# An antibody Fv against an ArsR-type helix-turn-helix protein

## The starting design and how it sat

The starting design was an antibody Fv modelled against an HTH ArsR-type domain-containing protein.

Target sequence: MNYESYAVKLKTITDPKRMKIIDLLSCGEMCACDILVHFDFTQPTLSHHMKILENAGFVEVMKKGKWHHYSLNQDELKVFMTEFNQLFFNSDNCICQKNNV

Starting design: VH: QVQLQESGGGLVNLGGSMTLSCVASGFTFDYFLMSWVRQTPEKTLELVAAINSYGTGTYYPDTLKGRVTISRDNAKKTLYLQMSSLNFEDTALYYCARHMDGIMVLEYWGQGTTVTVSS VL: DIELTQSPPSLPVSLGDQVSISCRSSQSLSDDEGDSFLHWYLQKPGQSPKLVIYKADDRESGVPDRFSGSGSGTDFTLKISRVAAEDLGLYFCSQSYTVNITFGSGTKLEIK

This is the structural model for those sequences.
């Protein structure tokens, strides 16, 4: 586990607005306008949050027609949740294991 | 061809309630954000409500919150506006409008249905 | 709310004139990528509004190239290079910088 990169991912989801965006996207793929209706902020503010989520690996962007649509990156979410579990619970990869397998 | 047909307007008493409907055709209704926009007798345009393509997110201007509800039935390709506690300032021509794909731009407008609030 | 101030409120013209309509916003409508969330509508007499220009300078499909939009930040302009009879009516600017869409008060383009 790279602790620095993982901490960046954790910090990404501590923002309540980005948590809500992730929760909305768990319902399915959305355009920026579908998401924006749930918030009292500007188009650039939404674009900023979506870029942060994409760069952290939580969100995929796909082009439909002229405009981008967003969905959760399920493969990256699985990795993220596995690493979170390894921090708190006994696993084969824990830092203290003799063989570290 | 995109078509939006509003109905349900008419004369209503002060303090009354009514529901407007908008039937859509010529496009995939459940892909698009929809809005109600009204035009006052002075020709001023005002957003009344917006609803996302899923029907899960809605927006109302602060002056209308609590007395209007936008909803959609994607199976019937129909948009609704419920209004209550009507006052004289609600007298207007009410348009159903479809946004452009992926951005809040009112691309297509219906013909409108008139609401007149009287005492 | 984002206020839009249109000028002039009335614009008498002769057919063939070049005209400009101004829209000023109470705050910037532009993002860092150069997109501006300011749109122009025309309402011909007895008709619904129709989209003419979106994102300050993009023409809607079917709109003649004599229509052009310009501006950024807080100041926007709609130009018609040679006014035709079908261009007469009430012009509105509108913003969707936030979900609370607002409109200008309108500019009536009419024959002298």
């Amino acid at each position: 586990m790279n602790y620095e990169s993982y901490a960046v991912k954790l910090k990404t989801i501590t923002d309540p607005k980005r948590m809500k965006i992730i929760d909305l996207l768990s319902c399915g793929e959305m355009c920026a306008c579908d998401i924006l209706v749930h918030f009292d902020f500007t188009q650039p503010t939404l674009s900023h949050h979506m870029k942060i989520l994409e760069n952290a690996g939580f969100v995929e962007v796909m082009k439909k027609g002229k405009w981008h649509h967003y969905s959760l990156n399920q493969d990256e979410l699985k990795v993220f949740m596995t690493e979170f579990n390894q921090l708190f619970f006994n696993s084969d990869n824990c830092i203290c294991q003799k063989n570290n397998v | 061809q995109v078509q939006l047909q509003e109905s349900g307007g008419g004369l209503v008493n002060l303090g009354g309630s009514m529901t407007l409907s908008c039937v859509a055709s010529g496009f995939t209704f459940d892909y698009f954000l929809m809005s109600w926009v009204r035009q006052t007798p002075e020709k001023t345009l005002e957003l009344v409500a917006a609803i996302n393509s899923y029907g899960t997110g809605t927006y109302y201007p602060d002056t209308l919150k609590g007395r209007v509800t936008i909803s959609r039935d994607n199976a019937k390709k129909t948009l609704y506006l419920q209004m209550s506690s009507l006052n004289f300032e609600d007298t207007a021509l009410y348009y159903c409008a479809r946004h452009m794909d992926g951005i809040m731009v009112l691309e297509y407008w219906g013909q409108g249905t008139t609401v007149t609030v009287s005492s | 709310d984002i206020e839009l101030t249109q000028s002039p409120p009335s614009l008498p013209v002769s057919l063939g004139d070049q005209v400009s309509i101004s829209c000023r916003s109470s705050q910037s409508l532009s993002d860092d990528e150069g997109d501006s969330f300011l749109h122009w509508y025309l309402q011909k007499p007895g008709q619904s509004p129709k989209l003419v220009i979106y994102k300050a300078d993009d023409r809607e499909s079917g709109v003649p190239d004599r229509f052009s939009g310009s501006g950024s930040g807080t100041d926007f302009t709609l130009k018609i290079s040679r006014v035709a009879a079908e261009d007469l009516g009430l012009y509105f600017c509108s913003q969707s910088y936030t979900v609370n869409i607002t409109f200008g008060s309108g500019t009536k383009l009419e024959i002298k």

Numbering runs sequentially along each chain. Binder residues carry a VH or VL label, and unlabelled residues belong to the target. All structures and effects on binding came from computer prediction, and none was measured.

VH covered the target helix carrying Cys33, Asp34, Val37 and His38. VH Leu33 packed there, VH Asn52 and VH Ser53 supplied hydrogen bonds, and VH Tyr54 reached the loop at Met30. CDR-H3 met the strand residue Trp67 through the VH Ile103 side chain and the VH Asp101 backbone, with VL Tyr54 and VL Lys55 alongside at Lys66 and Trp67. CDR-L1 and CDR-L3 lay over Thr42, Gln43 and Pro44, where another helix begins.

Each design was made from, and compared with, the best one so far, called the baseline.

## The Gln43 patch and the Met30 loop

VL Y97D was predicted to impair binding. The CDR-L3 tyrosine had packed on Thr42 and Pro44 while its backbone hydrogen-bonded to that of Gln43. The mutant could not be placed reliably on the target, so its contacts were unknown. A short, charged side chain was probably a poor substitute for a broad ring. The baseline stood.

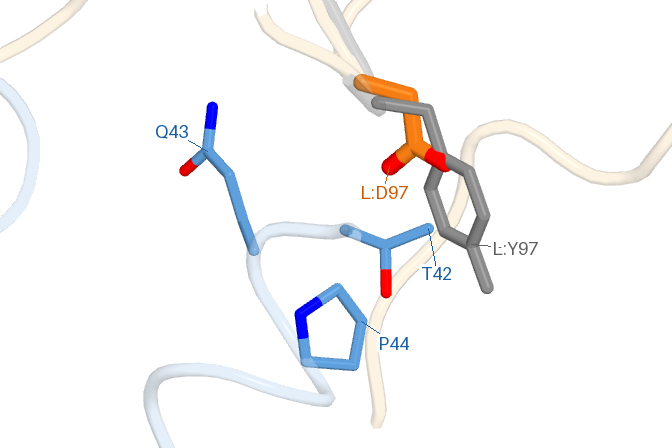
VL Y97D beside Thr42, Gln43 and Pro44, with the old side chain in gray, the new one in orange and target residues in blue. Each close-up shows one of several predicted models, with close polar atoms joined by dashes; the text follows the consensus of the predictions, so the two can differ.

VH Y54H + G57A was expected to be a weaker binder and was dropped. In CDR-H2, VH Tyr54 had packed on Met30 and hydrogen-bonded to the Glu29 backbone, while VH Gly57 only grazed Val37 and His38. Histidine offers less hydrophobic surface, and alanine restricts the backbone more than glycine. Either could have mattered, but the mutations came together and gave no dependable binding pose.

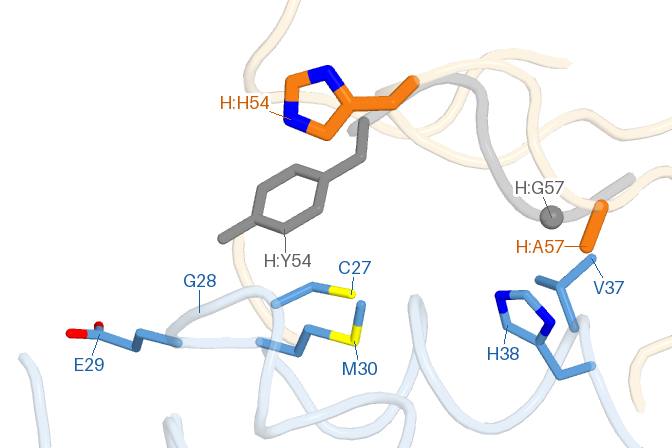
VH Y54H + G57A near Glu29, Met30, Val37 and His38.

VL F37T was expected to reduce affinity sharply. This CDR-L1 phenylalanine had packed against Gln43, and with threonine the model no longer settled on a convincing complex. A small, branched side chain likely could not replace the flat face that the ring offered the glutamine. The phenylalanine stayed.

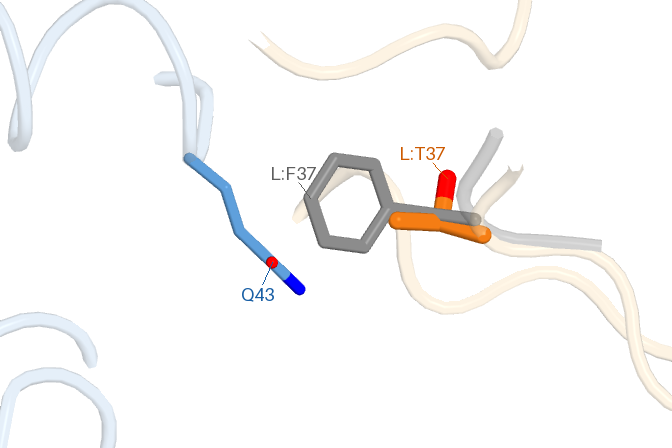
VL F37T next to Gln43.

## CDR-H3 and CDR-L3

VH I103P was predicted to leave binding about the same. Proline packed on Trp67 as isoleucine had, although VH Leu33 lost its contact with Asp34. This CDR-H3 position apparently tolerated a more rigid residue without benefiting from it, and the baseline was unchanged.

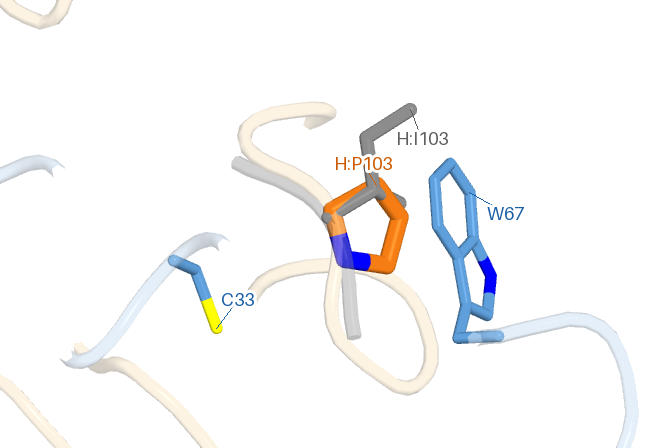
VH I103P beside Cys33 and Trp67.

VL Y97G was expected to hurt and was set aside. Glycine removed the ring that had covered Thr42 and Pro44, and the resulting pose was too uncertain to interpret. Since both a charged replacement and a bare backbone fared worse, the likeliest common cause was the loss of tyrosine's packing.

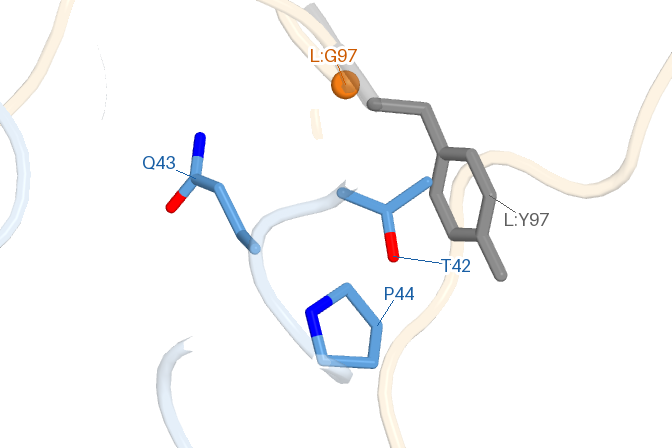
VL Y97G beside Thr42, Gln43 and Pro44.

VH I103G was predicted to improve binding and became the baseline. Isoleucine had packed on Trp67, whereas glycine only brushed Trp67 and Cys33. Its neighbours took over: VH Met104 now packed on Cys33 and Leu36, and VH Val105 on Trp67. The backbone hydrogen bond from VH Asp101 to Trp67 disappeared, as did the packing of VH Leu33 on Asp34. Removing the side chain seemingly let the loop settle with its hydrophobic residues spread across both helix and strand.

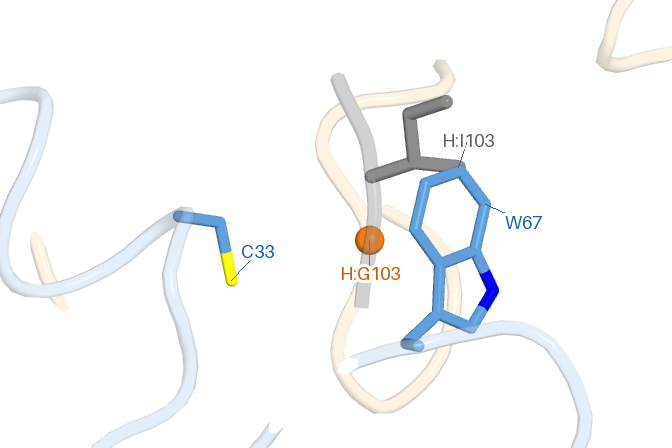
VH I103G near Cys33 and Trp67.

VL N100Q was expected to make little difference. Neither amide made lasting contact with the target from this CDR-L3 position, so the extra methylene had no evident role at the interface. The mutation was not adopted here.

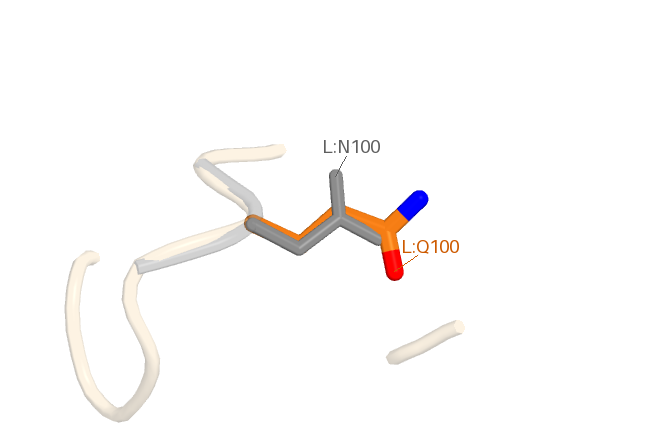
VL N100Q, with no target residue near enough to be drawn.

## Aromatic contacts and the Lys66–Trp67 face

VH Y54F + VL F37N was expected to be a much weaker binder and was discarded. VH Phe54 kept the packing on Met30 but lacked the hydroxyl to bond with Glu29. VL Asn37 still contacted Gln43, though with a smaller, polar group. VL Asp31 lost its packing on Pro44, while VL Glu33 gained a salt bridge to Lys63. The large decline echoed VL F37T and made the missing VL ring a suspect, but the two mutations could not be separated.

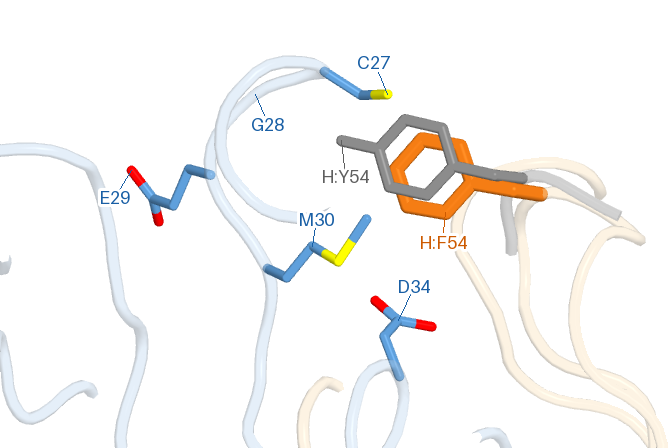
VH Y54F near Glu29, Met30 and Asp34.

VH G103L was predicted to impair binding. Leucine packed on Trp67 where glycine had hardly reached it, and hydrogen bonds returned from VH Asp101 to Trp67 and from VL Tyr54 to Lys66. However, VH Met104 left Leu36, VH Val105 left Trp67, and VH Thr56 lost a hydrogen bond to His38. The added bulk appeared to push CDR-H3 back toward its starting arrangement, so glycine remained.

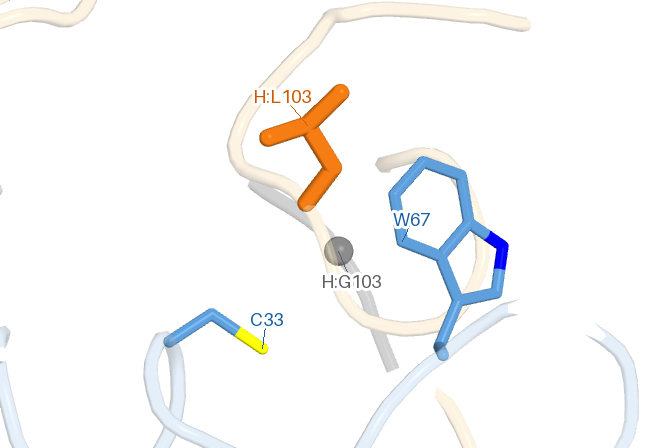
VH G103L beside Cys33 and Trp67.

VL D58Y was expected to be roughly neutral and was not kept. In the baseline, this CDR-L2 aspartate packed on Lys66 and formed a salt bridge with it. Tyrosine preserved only the packing. Either the ring made up for the lost charge pair, or that pair contributed little.

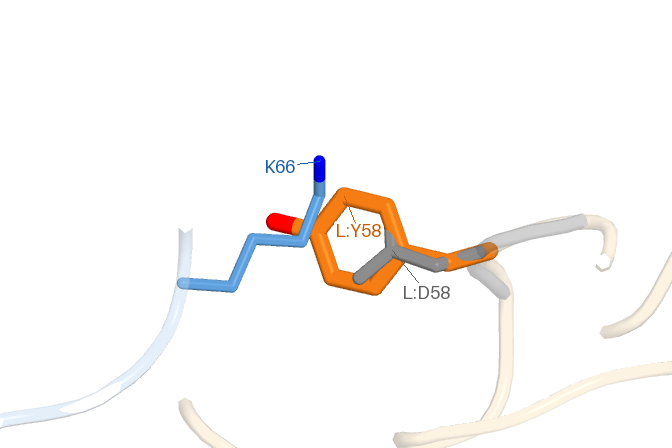
VL D58Y next to Lys66.

VL E33S + Y54W was expected to reduce affinity. In CDR-L1, serine gave up the glutamate's faint contact with His68. At the framework position VL 54, tryptophan packed on Lys66 and Trp67, which tyrosine had only skimmed in this baseline. The contacts did not explain the decline, and neither mutation could be blamed alone. Both were dropped.

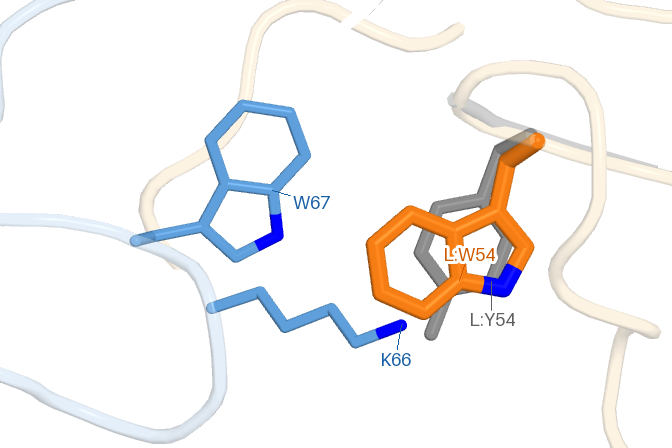
VL Y54W beside Lys66 and Trp67.

## The periphery and the surroundings of Trp67

VH Y31K + VL N100Q was expected to enhance affinity, and both mutations entered the baseline. Neither position contacted the target consistently, before or after. VL N100Q had been neutral alone, which pointed to the CDR-H1 lysine or to the combination, but VH Y31K was never tried separately. The contacts offered no explanation for the gain.

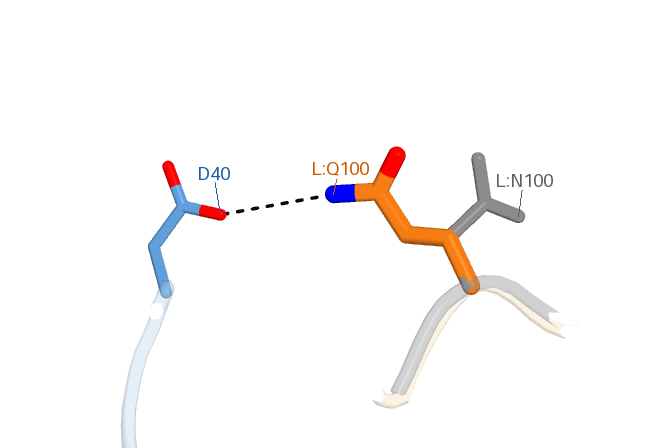
VL N100Q near Asp40.

VH G103I, a return to the starting residue, was expected to hurt. Isoleucine packed on Trp67 again, and the hydrogen bonds from VH Asp101 and VL Tyr54 reappeared. In exchange, VH Met104 lost Cys33 and Leu36, and VH Val105 lost Trp67. The reversion was rejected, and it supported the idea that the neighbours' packing was worth more than those bonds.

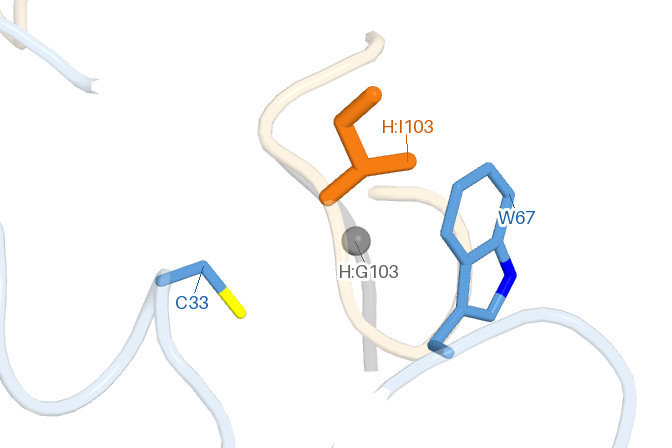
VH G103I beside Cys33 and Trp67.

With VH G103M, the design was expected to be a weaker binder. Methionine also packed on Trp67 and restored the same hydrogen bonds. VH Met104 again came off Leu36, and CDR-H2 lost the VH Asn52 packing on Val37 and the VH Thr56 bond to His38. Even a flexible, unbranched side chain seemed to take up room that the loop needed. Glycine was retained.

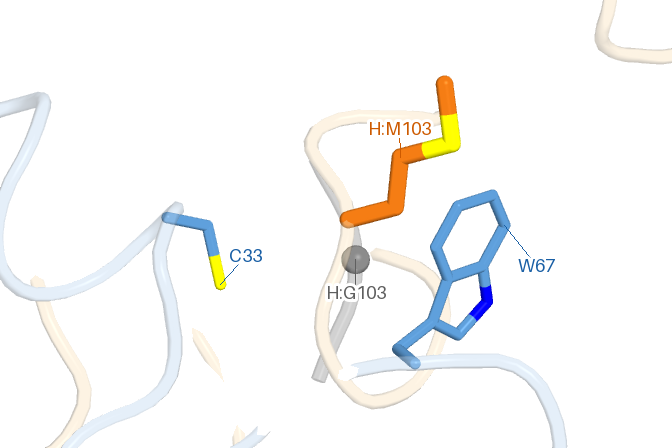
VH G103M beside Cys33 and Trp67.

VH T58N + VL Y54G was predicted to impair binding and was not carried forward. In CDR-H2, asparagine grazed Val37 much as threonine had, though nearby VH Thr56 lost its bond to His38. VL Tyr54 packed on Lys66 and Trp67 in this baseline, and glycine abandoned both, while VL Phe37 picked up contact with Trp67. Losing the tyrosine ring was a plausible cause, but the pair did not isolate it.

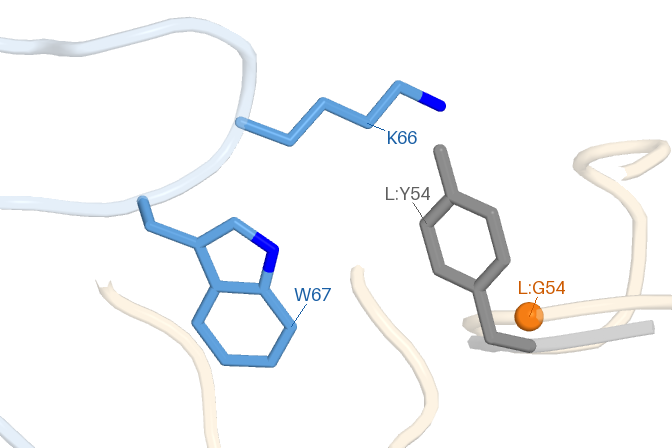
VL Y54G near Lys66 and Trp67.

VH M100K was expected to reduce affinity. Both side chains packed on Trp67 from CDR-H3, so the contacts alone did not account for the result. One possibility was that a charged amine sat less comfortably than methionine's thioether among the hydrophobic groups around the indole. Methionine stayed.

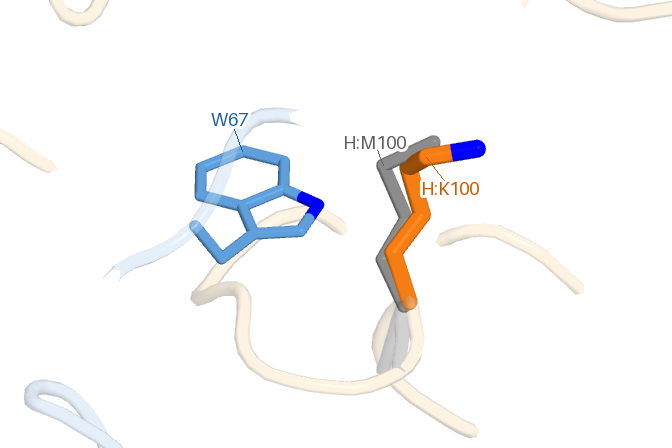
VH M100K next to Trp67.

## CDR-H2 and CDR-L2

VH N52S was expected to help and became the baseline. Asparagine had packed on Asp34 and Val37 and hydrogen-bonded to His38 and the Asp34 backbone. Serine kept only the Val37 packing, and VH Tyr54 lost its bond to Glu29, but the VH Gly57 backbone gained a hydrogen bond to His38. The smaller residue may have let CDR-H2 fit the helix more comfortably, despite the polar contacts given up.

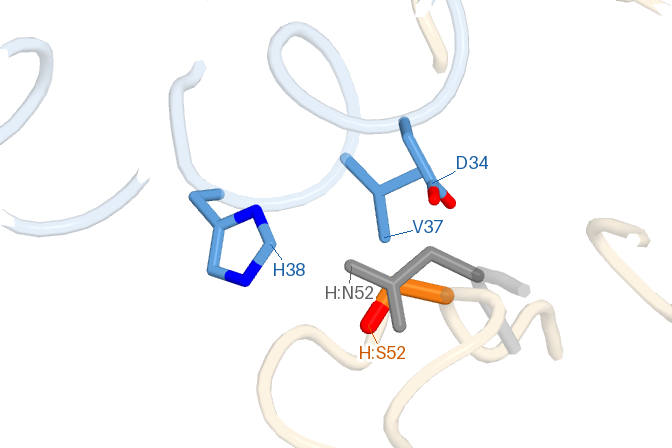
VH N52S beside Asp34, Val37 and His38.

VL K55D was predicted to impair binding. The CDR-L2 lysine had hydrogen-bonded to the Lys66 backbone and packed on Trp67. Aspartate instead packed on Lys66 and formed a salt bridge with it, while VL Tyr54 lost its packing on Trp67 and VL Asp58 its packing on Lys66. The new charge pair apparently could not replace lysine's reach and the surrounding contacts, so lysine was kept.

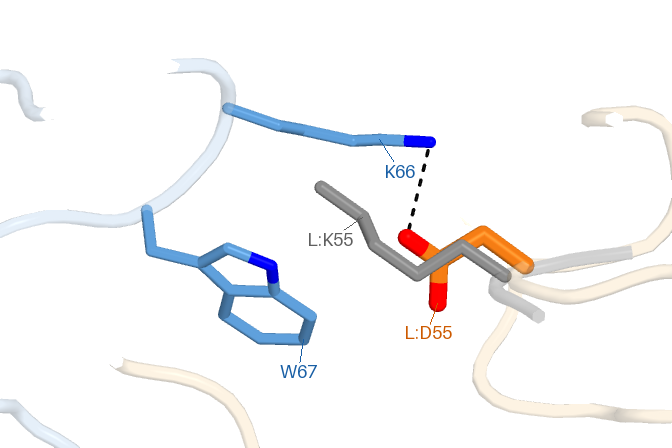
VL K55D beside Lys66 and Trp67.

## The resulting design

The best design carried VH Y31K + N52S + I103G and VL N100Q. It was expected to be a much stronger binder than the starting design, and its interface was modelled with confidence.

Final design: VH: QVQLQESGGGLVNLGGSMTLSCVASGFTFDKFLMSWVRQTPEKTLELVAAISSYGTGTYYPDTLKGRVTISRDNAKKTLYLQMSSLNFEDTALYYCARHMDGGMVLEYWGQGTTVTVSS VL: DIELTQSPPSLPVSLGDQVSISCRSSQSLSDDEGDSFLHWYLQKPGQSPKLVIYKADDRESGVPDRFSGSGSGTDFTLKISRVAAEDLGLYFCSQSYTVQITFGSGTKLEIK

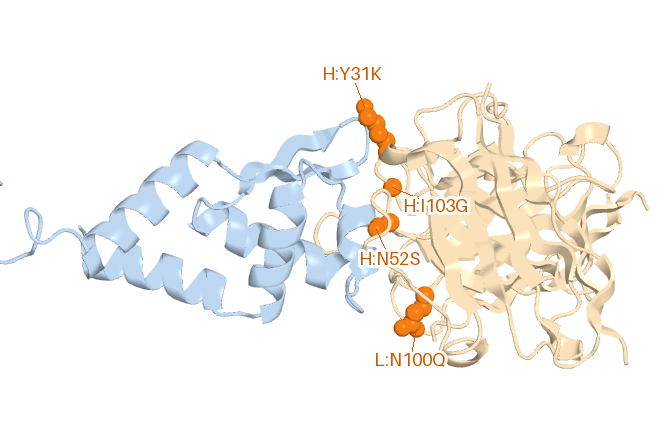
The whole final complex, with the target in pale blue, the binder in pale orange and the side chains that differ from the start as orange spheres.

## What this target wants from a binder

Around Cys33, Leu36 and Trp67, the predictions favored hydrophobic packing from VH Met100, VH Met104 and VH Val105, with glycine at VH 103 apparently making room. They argued against leucine, isoleucine or methionine at VH 103, and against lysine at VH 100.

Along the Asp34–His38 helix, the predictions favored a small serine over asparagine at VH 52. In that arrangement, VH Ser53 hydrogen-bonded to Asp34, VH Thr56 and the VH Gly57 backbone bonded to His38, and VH Tyr54 covered Met30.

At Thr42, Gln43 and Pro44, they favored keeping the aromatic rings of VL Phe37 and VL Tyr97. Every design with a smaller residue at either position was expected to bind more weakly, most severely those altered at VL 37.

At Lys66 and Trp67, they favored the long side chain of VL Lys55 over aspartate, while VL 58 accepted aspartate or tyrosine. VL Tyr54 appeared worth keeping, although it was changed only alongside other mutations. Overall, the predictions favored preserving packing and giving the VH loops room, and an added salt bridge or hydrogen bond did not make up for displaced packing.